Shaping a nanobody against a LuxR-type helix-turn-helix domain

The surface covered by this nanobody centred on a helix near the target's C-terminus, where leucine and methionine side chains formed an exposed hydrophobic patch. Beside it lay a short loop, several arginines and an extended stretch of chain from nearer the N-terminus. The target was an HTH luxR-type domain-containing protein from Actinomycetes.

Target sequence: MHQSPGAAARSSRPAQSSRPALSSRERQILRHLAEGCTYAGTARRIGISVHTVDGYLRRIRAKTGVHTQAELIRLALMLGL

Starting nanobody: QVQLQESGGGLVQAGGSLRLSCAASGSLSGVIMMGWYRQAPGKQRELVAAINRDGMTLYANSVKGRFTISRDNAANTVYLQMNSLKPEDTAVYYCNVARKESDDLWLQYWGQGTQVTVSS

A model of the two together, with the target as the first chain:
């Protein structure tokens, strides 16, 4: 029944797997934000600079497509972080 | 391995409505969130709406009050009801599933996309 892709765009395809959505460190940062920590508080708890926290947040935004801090916090809560 | 089947896209006039469906199958243990992203030509893919296992939802500001995400747990299907459609909602809409594979490995799965076109 199932035909090759060369003839038509009728074939069913599985969802494409992607690389991990968030790294351990990215999840840790989101968890602190969901707990109500500021960026500076998050940096202190993790032992990194605020600049480095900003870098991780940029990567998180790129991976998840969410943009505001409020959206990031809600996403963390939805993921059970 | 997760398989996603989207449906419900099409052409609609501004002010109209569409309902998107995404049925998930395969290895579904560990799925923690399902949702919809969209991508217009020349733009970045953006989140539209998501819903987690507990029914908590997240919406992009541009769609709040017009779009509603919902889930049928028995059918592993997520829906996006899109009302009061505007030409700027024109995009390919992608179903997305976030799955926890292990304690340190989380993956996203994407559908093939369904075109939504809103004409003036």
């Amino acid at each position: 029944m199932h035909q090759s892709p060369g003839a038509a765009a009728r074939s069913s395809r599985p969802a494409q797997s992607s690389r991990p959505a968030l790294s351990s460190r990215e999840r840790q940062i989101l968890r602190h934000l969901a707990e109500g920590c500021t960026y500076a508080g998050t940096a202190r708890r993790i032992g990194i600079s605020v600049h480095t926290v900003d870098g991780y947040l940029r990567r998180i935004r790129a991976k998840t497509g969410v943009h505001t801090q409020a959206e990031l916090i809600r996403l963390a809560l939805m993921l059970g972080l | 391995q997760v398989q996603l089947q989207e449906s419900g896209g099409g052409l609609v006039q501004a002010g109209g409505s569409l309902r998107l469906s995404c049925a998930a199958s395969g290895s579904l243990s560990g799925v923690i969130m399902m949702g919809w992203y969209r991508q217009a030509p020349g733009k970045q893919r953006e989140l539209v709406a998501a819903i987690n296992r507990d029914g908590m939802t997240l919406y992009a500001n541009s769609v709040k009050g017009r779009f509603t995400i919902s889930r049928d747990n028995a059918a592993n299907t997520v829906y996006l009801q899109m009302n009061s459609l505007k030409p700027e909602d024109t995009a390919v809409y992608y179903c997305n599933v976030a799955r926890k594979e292990s304690d340190d490995l989380w993956l996203q799965y994407w559908g093939q996309g369904t075109q939504v076109t809103v004409s003036s």

All structures and effects described here were computed predictions, plausible but never checked by experiment. Residues are numbered sequentially along each chain, without an antibody numbering scheme, and every mutation was made in the binder.

In the starting design, the binder's CDR1 and CDR2 loops covered the helix from target Arg74 to Leu79. Framework residues Tyr37 and Leu47 met the target's loop side at Thr64 and Val66, while CDR3 ran along the extended stretch and laid Trp106 against target Arg27, Leu79 and Leu81. This design served as the first running best.

Met33→Asp, in CDR1, made predicted affinity fall sharply. The methionine had nestled against target Leu75, Met78 and Leu79, and with aspartate the binder could not be placed reliably. Burying a short, charged side chain among hydrophobic ones probably cost it its water without offering a polar partner.

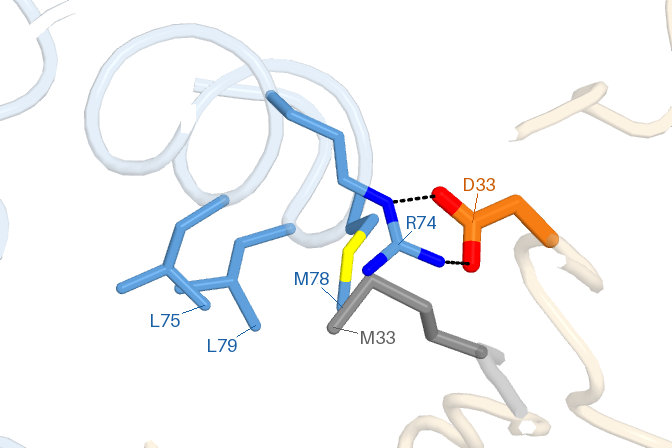
Binder Met33→Asp, with the old side chain in gray, the new one in orange, and target Arg74, Leu75, Met78 and Leu79 in blue. These views use one predicted model apiece and draw its polar contacts as dashes; the text follows the consensus of the predictions, so the two can differ.

Ile51→Phe and Asn52→Leu in CDR2, with Gln108→Leu in CDR3, were expected to hurt badly. No dependable binding arrangement emerged. Binder Ile51 had only grazed target Met78, but Asn52 and Gln108 had hydrogen-bonded to the target backbone at Met78 and Lys63, respectively. Leucine side chains cannot make such bonds, a plausible cause, although the mutations were not separated.

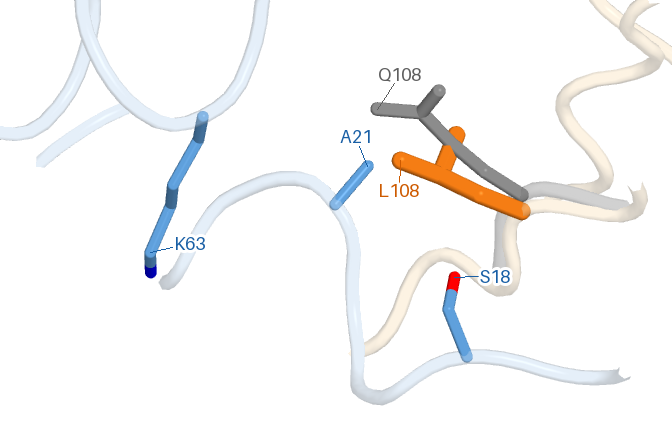
Binder Gln108→Leu, overlaid on the earlier pose, near target Ser18, Ala21 and Lys63.

The CDR3 variant Asp104→Tyr, Leu107→Val and Gln108→Leu left predicted affinity about the same. Binder position 107 lost its packing against target Pro20, and position 108 its bond to target Lys63. The binder shifted, however, and its backbone at 104, 47 and 106 gained hydrogen bonds to target Arg27, Gly65 and Leu22. Gains and losses may have cancelled, and the starting design was retained.

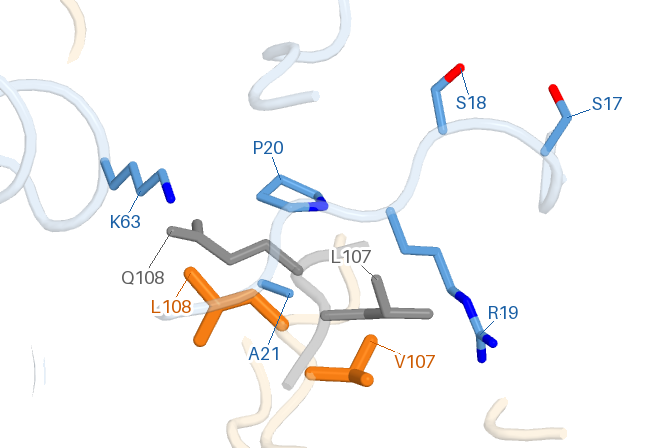
Binder Gln108→Leu and Leu107→Val beside target Ser17 to Ala21 and Lys63.

For Thr57→Tyr in CDR2, the predicted effect was neutral, and the mutation was not kept. Both residues hydrogen-bonded to target Arg74 through their backbone, which likely explained why a much larger side chain mattered so little.

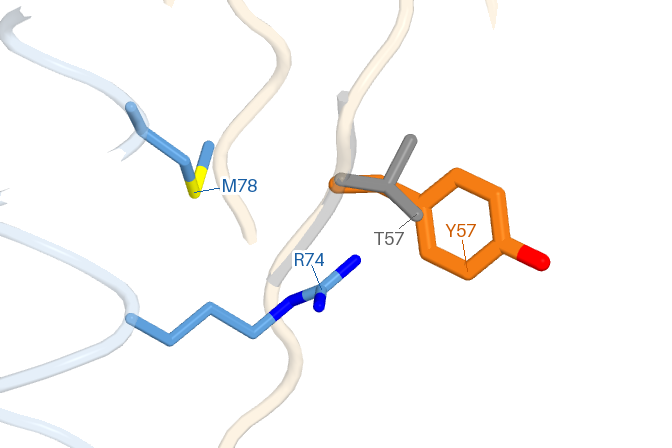
Binder Thr57→Tyr with target Arg74 and Met78.

Pairing Asn52→Val with Thr57→Ile had a negative predicted effect. The binder's placement became uncertain. Because position 57 had tolerated tyrosine, suspicion fell more on Val52, which lacked the amide that had bonded to the backbone of target Met78.

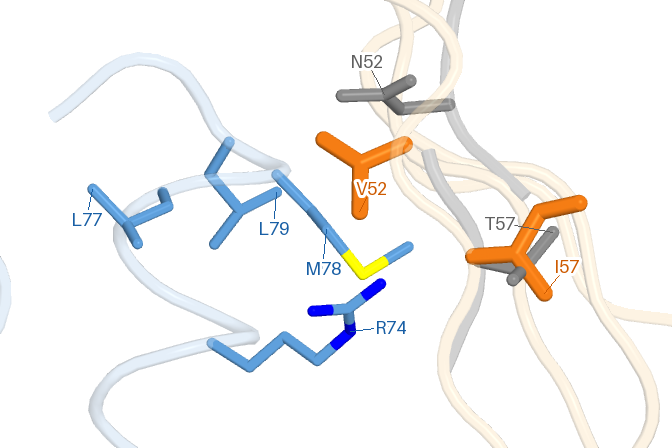
Binder Asn52→Val and Thr57→Ile, overlaid on the earlier pose, near target Arg74, Leu77, Met78 and Leu79.

With Ala98→Ile in CDR3, predicted affinity rose greatly, and this variant became the running best. Alanine had made no lasting contact, and isoleucine only brushed target Leu79. Elsewhere, the backbone of binder Leu4 gained a hydrogen bond to target Gln16, and binder Leu107 and Gln108 settled against target Ser18 and Arg19. The direct contact seemed too slight to explain the gain, so the larger side chain may have braced CDR3 against the extended stretch.

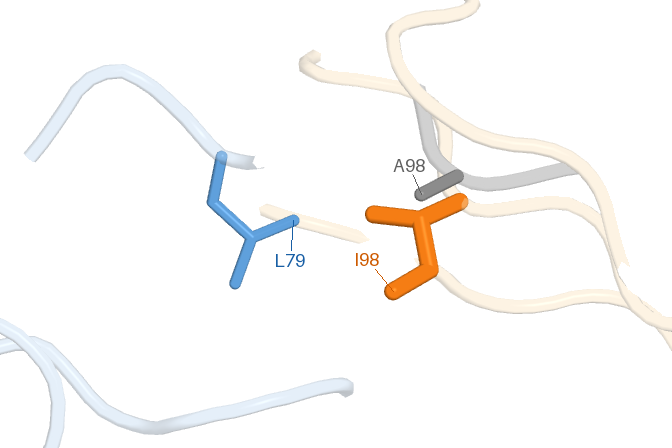
Binder Ala98→Ile beside target Leu79.

Ile32→Arg in CDR1 and Asp103→Gly in CDR3 were together expected to help, and both were carried forward. Binder position 32 exchanged packing against target Leu79 for a hydrogen bond to its backbone. Gly103 let go of target Arg27, but binder Asp104 took over the backbone hydrogen bond and added a salt bridge, while binder Ile98 packed more closely against target Leu79. Glycine's flexibility may have let its neighbour turn toward the arginine, though neither mutation was tested alone.

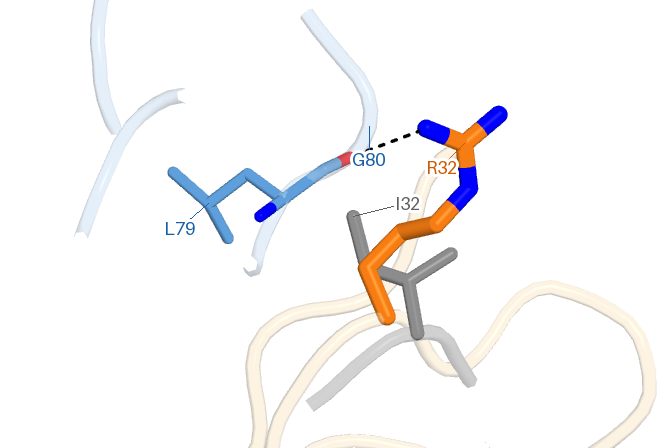
Binder Ile32→Arg next to target Leu79 and Gly80.

Leu58→Thr in CDR2 with Trp106→Lys in CDR3 had a strongly negative predicted effect. The leucine had rested on target Val66 and Met78, and the tryptophan had spanned target Arg27, Leu79 and Leu81. The binder now docked differently, with its Thr58 at target Ala70 and Ile73 and its Lys106 at target Gly80 and Leu81. The polar replacements had probably removed hydrophobic anchors of the earlier arrangement.

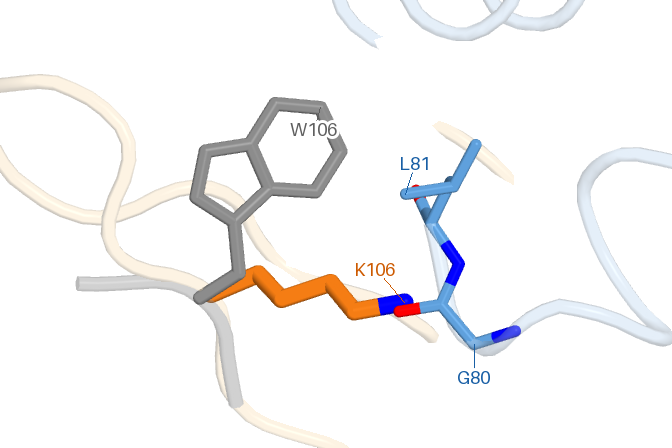
Binder Trp106→Lys near target Gly80 and Leu81, with the old binder overlaid on the new pose.

After Arg32→Tyr and Leu58→Met, predicted affinity fell steeply. Binder Tyr32 lay against target Leu79 without the arginine's hydrogen bond, while Met58 extended its reach to target Glu71, Arg74 and Leu75. Meanwhile binder Ile98 lost its packing on target Leu79, and binder Gln108 lost packing on target Arg19 and a bond to Pro20. These losses may have outweighed the broader contact at position 58.

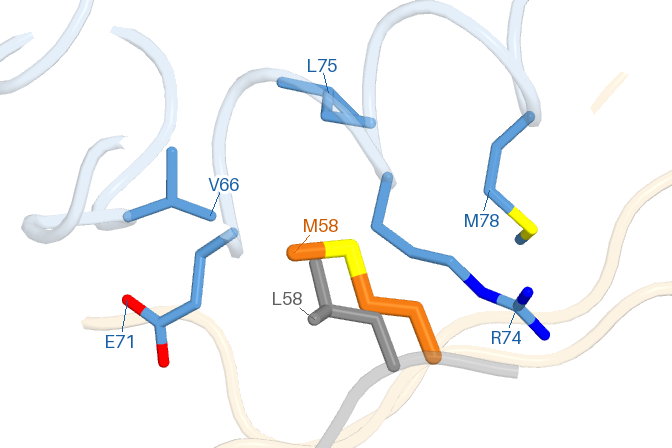
Binder Leu58→Met among target Val66, Glu71, Arg74, Leu75 and Met78.

The combination of Met33→Leu, Leu107→Met and Gln108→Ser had a positive predicted effect and became the running best. Binder Leu33 still covered target Met78 and Leu79, though no longer Leu75. Binder Met107 stretched across target Ser18, Arg19 and Pro20, where leucine had covered only Ser18. Binder Ser108 gave up some side-chain contacts but kept its backbone pairing with target Arg19, and binder Trp110 gained a similar pairing with target Ser17. A closer fit along this strand was a reasonable explanation, but the credit belonged to the set.

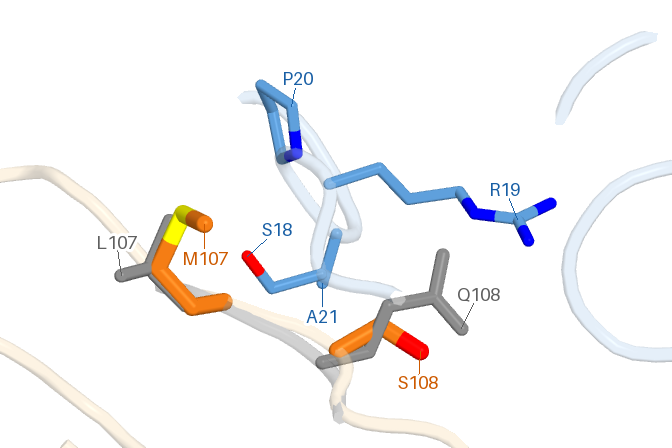
Binder Gln108→Ser and Leu107→Met along target Ser18, Arg19, Pro20 and Ala21.

Ala50→Thr in CDR2, with Asp104→Gln and Tyr109→Leu in CDR3, was expected to hurt severely. The variant had no well-defined position on the target. Binder Asp104 had bonded to target Ser24 and formed the salt bridge with Arg27, which neutral glutamine could not maintain. The other changes may also have mattered, since binder Tyr109 had leaned on target Ser18 and Ala50 had sat close to target Met78.

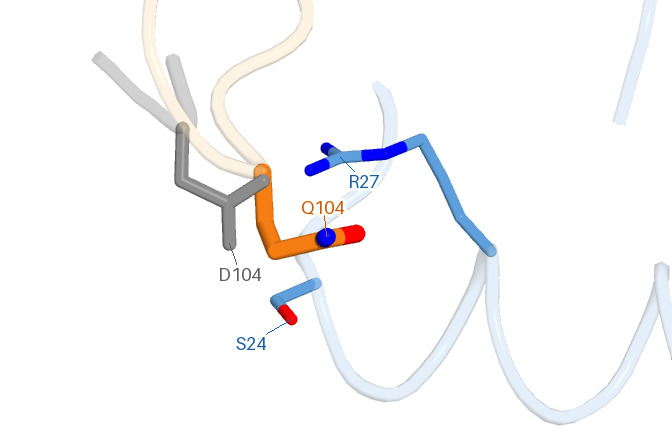
Binder Asp104→Gln, overlaid on the earlier pose, with target Ser24 and Arg27.

Leu58→Phe and Leu105→Phe together lowered predicted affinity by a wide margin. Binder position 58 moved from target Met78 to Val66, the whole binder shifted, and its Leu47 lost its packing against target Gly65. Position 105 in CDR3 had hardly engaged the target, so a poor fit of the rigid ring at 58 seemed the likelier cause.

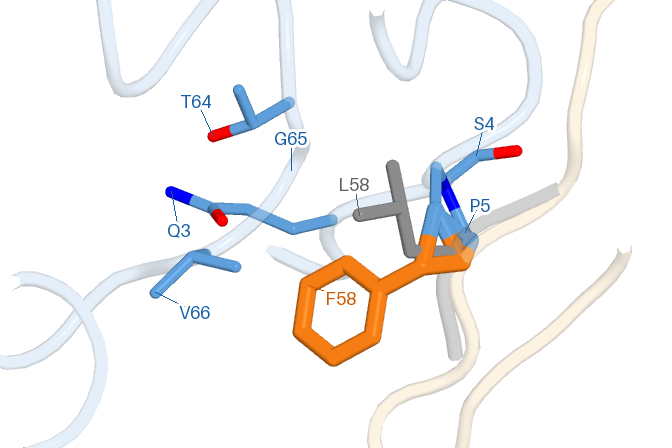
Binder Leu58→Phe near target Gln3 to Pro5 and Thr64 to Val66, with the old binder overlaid on the new pose.

Met107→Glu on its own was expected to hurt. Methionine had lain along target Ser18, Arg19 and Pro20, whereas glutamate only skimmed the strand and formed no salt bridge with Arg19. This site apparently rewarded nonpolar packing more than a charge opposite to the nearby arginine's.

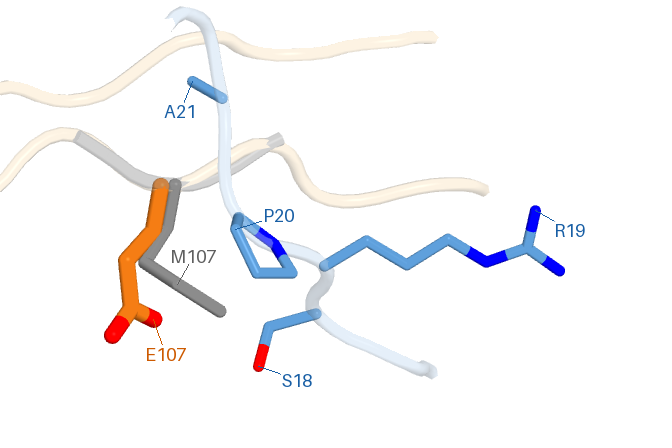
Binder Met107→Glu beside target Ser18 to Ala21.

For Asn52→Met, Trp106→Phe and Ser108→Met, the predicted effect was large and negative. Binder Phe106 kept the same partners as tryptophan, although with a smaller ring. Binder Met52 still touched target Met78 but lost the hydrogen bond, and the backbone pairings of binder positions 108 and 110 with target Arg19 and Ser17 disappeared. New contacts from binder Leu47 and Leu58 apparently could not compensate.

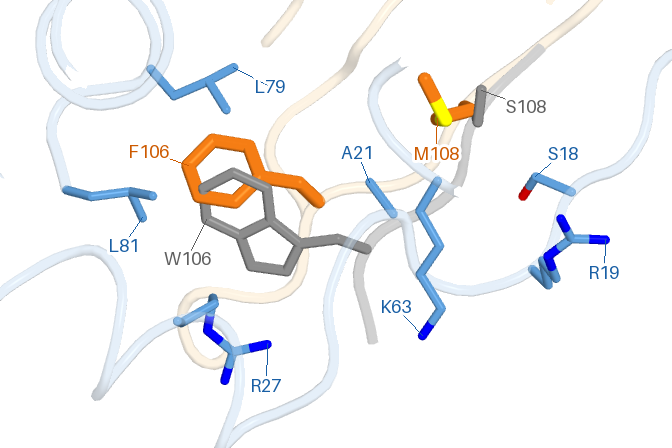
Binder Trp106→Phe and Ser108→Met with target Arg19, Ala21, Arg27, Leu79 and Leu81.

With Ala50→Tyr and Leu105→Val, predicted affinity held steady, and the running best stayed in place. Binder Tyr50 reached target Leu75, while position 105 lost its faint contact with target Pro20. Binder Leu58 and Ile98 also gained packing, and the contacts did not reveal why these additions brought no benefit.

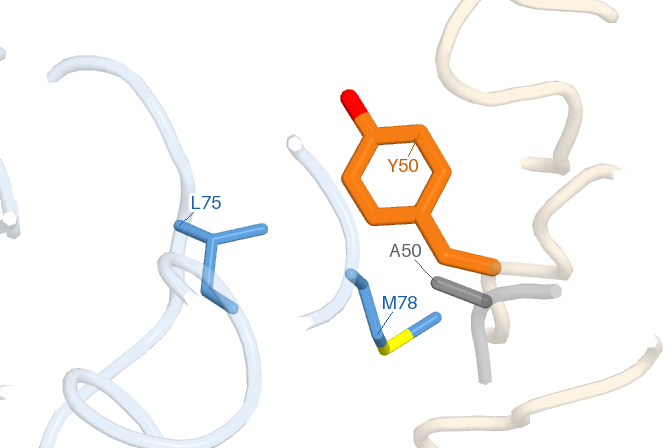
Binder Ala50→Tyr facing target Leu75 and Met78.

Arg32→Leu was expected to make little difference and was not adopted. Leucine lost the hydrogen bond to the backbone of target Leu79 and made only glancing contact with Met78 and Leu79. The arginine's bond therefore seemed to be worth little, perhaps because water could replace it.

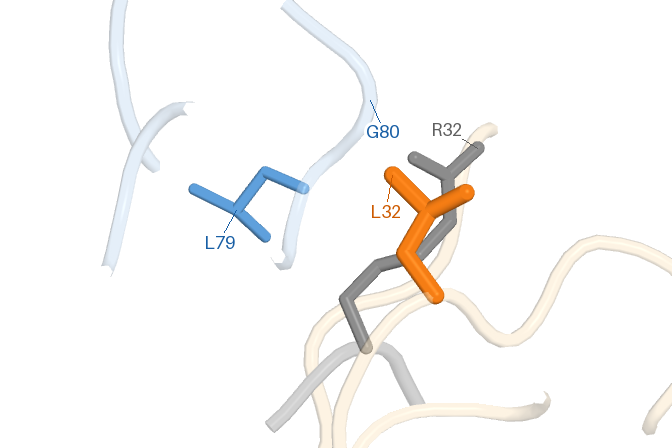
Binder Arg32→Leu near target Leu79 and Gly80.

Leu33→Ile, Asn52→Tyr and Leu105→Phe produced a large fall in predicted affinity. No trustworthy complex was obtained, so only the old contacts offered clues. Binder Leu33 and Asn52 had both pressed against target Met78, and a differently branched side chain alongside a bulky ring may have spoiled that fit and the asparagine's hydrogen bond.

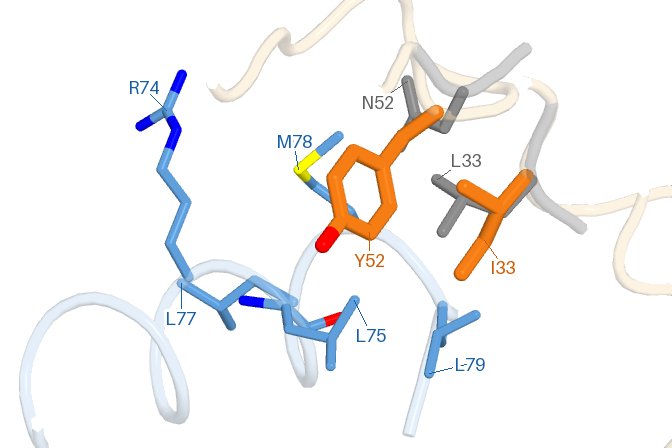
Binder Asn52→Tyr and Leu33→Ile, overlaid on the earlier pose, near target Arg74, Leu75 and Leu77 to Leu79.

Combining Arg32→Leu with Thr57→Leu had no appreciable predicted effect, and neither was kept. Binder Leu32 again lost the bond to target Leu79, while binder Leu57 preserved the backbone bond to target Arg74. Nearby contacts rearranged, with binder Leu47 gaining a backbone bond to target Gly65 and binder Met56 leaving target Arg74. Both mutated positions appeared tolerant of leucine.

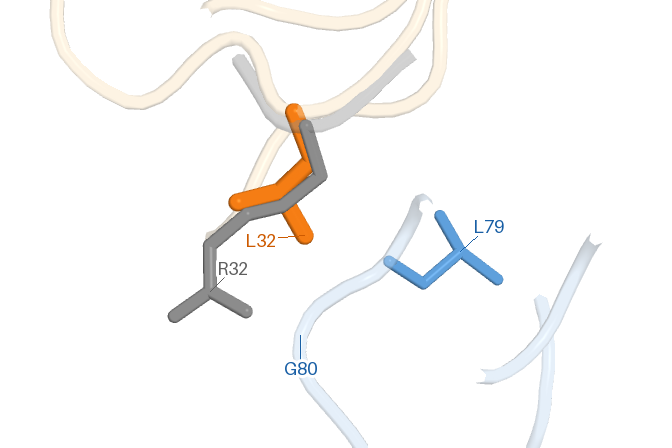
Binder Arg32→Leu in this variant, with target Leu79 and Gly80.

The best design overall carried Ile32→Arg, Met33→Leu, Ala98→Ile, Asp103→Gly, Leu107→Met and Gln108→Ser. Its predicted affinity was far above that of the start, and its interface was modelled with confidence.

Final nanobody: QVQLQESGGGLVQAGGSLRLSCAASGSLSGVRLMGWYRQAPGKQRELVAAINRDGMTLYANSVKGRFTISRDNAANTVYLQMNSLKPEDTAVYYCNVIRKESGDLWMSYWGQGTQVTVSS

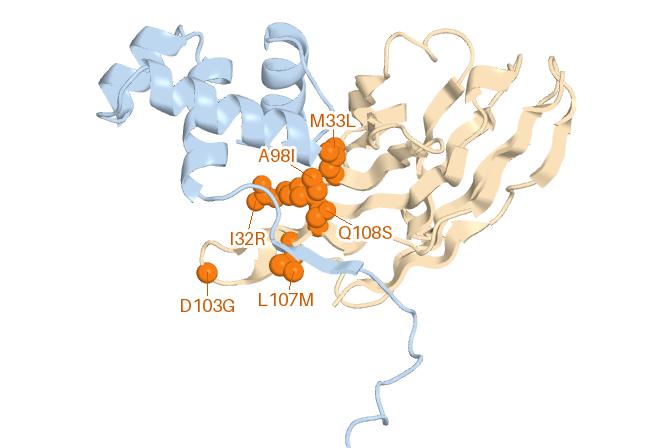
The final complex, with the target in pale blue, the binder in pale orange, and side chains that differ from the start as orange spheres.

The predictions favored a binder that covered target Met78 and Leu79 with nonpolar side chains: leucine or methionine at binder position 33, leucine at 58, tryptophan at 106 and isoleucine at 98, the only mutation shown to help by itself. Around that patch they favored binder Asn52 bonding to the helix backbone and binder Asp104 facing target Ser24 and Arg27. Along the target strand from Ser17 to Ala21, they favored backbone pairing by binder residues 106, 108 and 110, with a flexible nonpolar side chain at 107 and, in the best combination, serine at 108.

Binder position 57, which bonded through its backbone, accepted quite different side chains, and position 32 accepted leucine in place of arginine. The clearest thing to avoid was an acidic side chain at 33 or 107. Every variant that replaced binder Asn52, Leu58 or Trp106 also lost predicted affinity, although always in company with other mutations. Extra contacts alone were no guarantee of a predicted gain, especially when they came with a looser hold on the strand.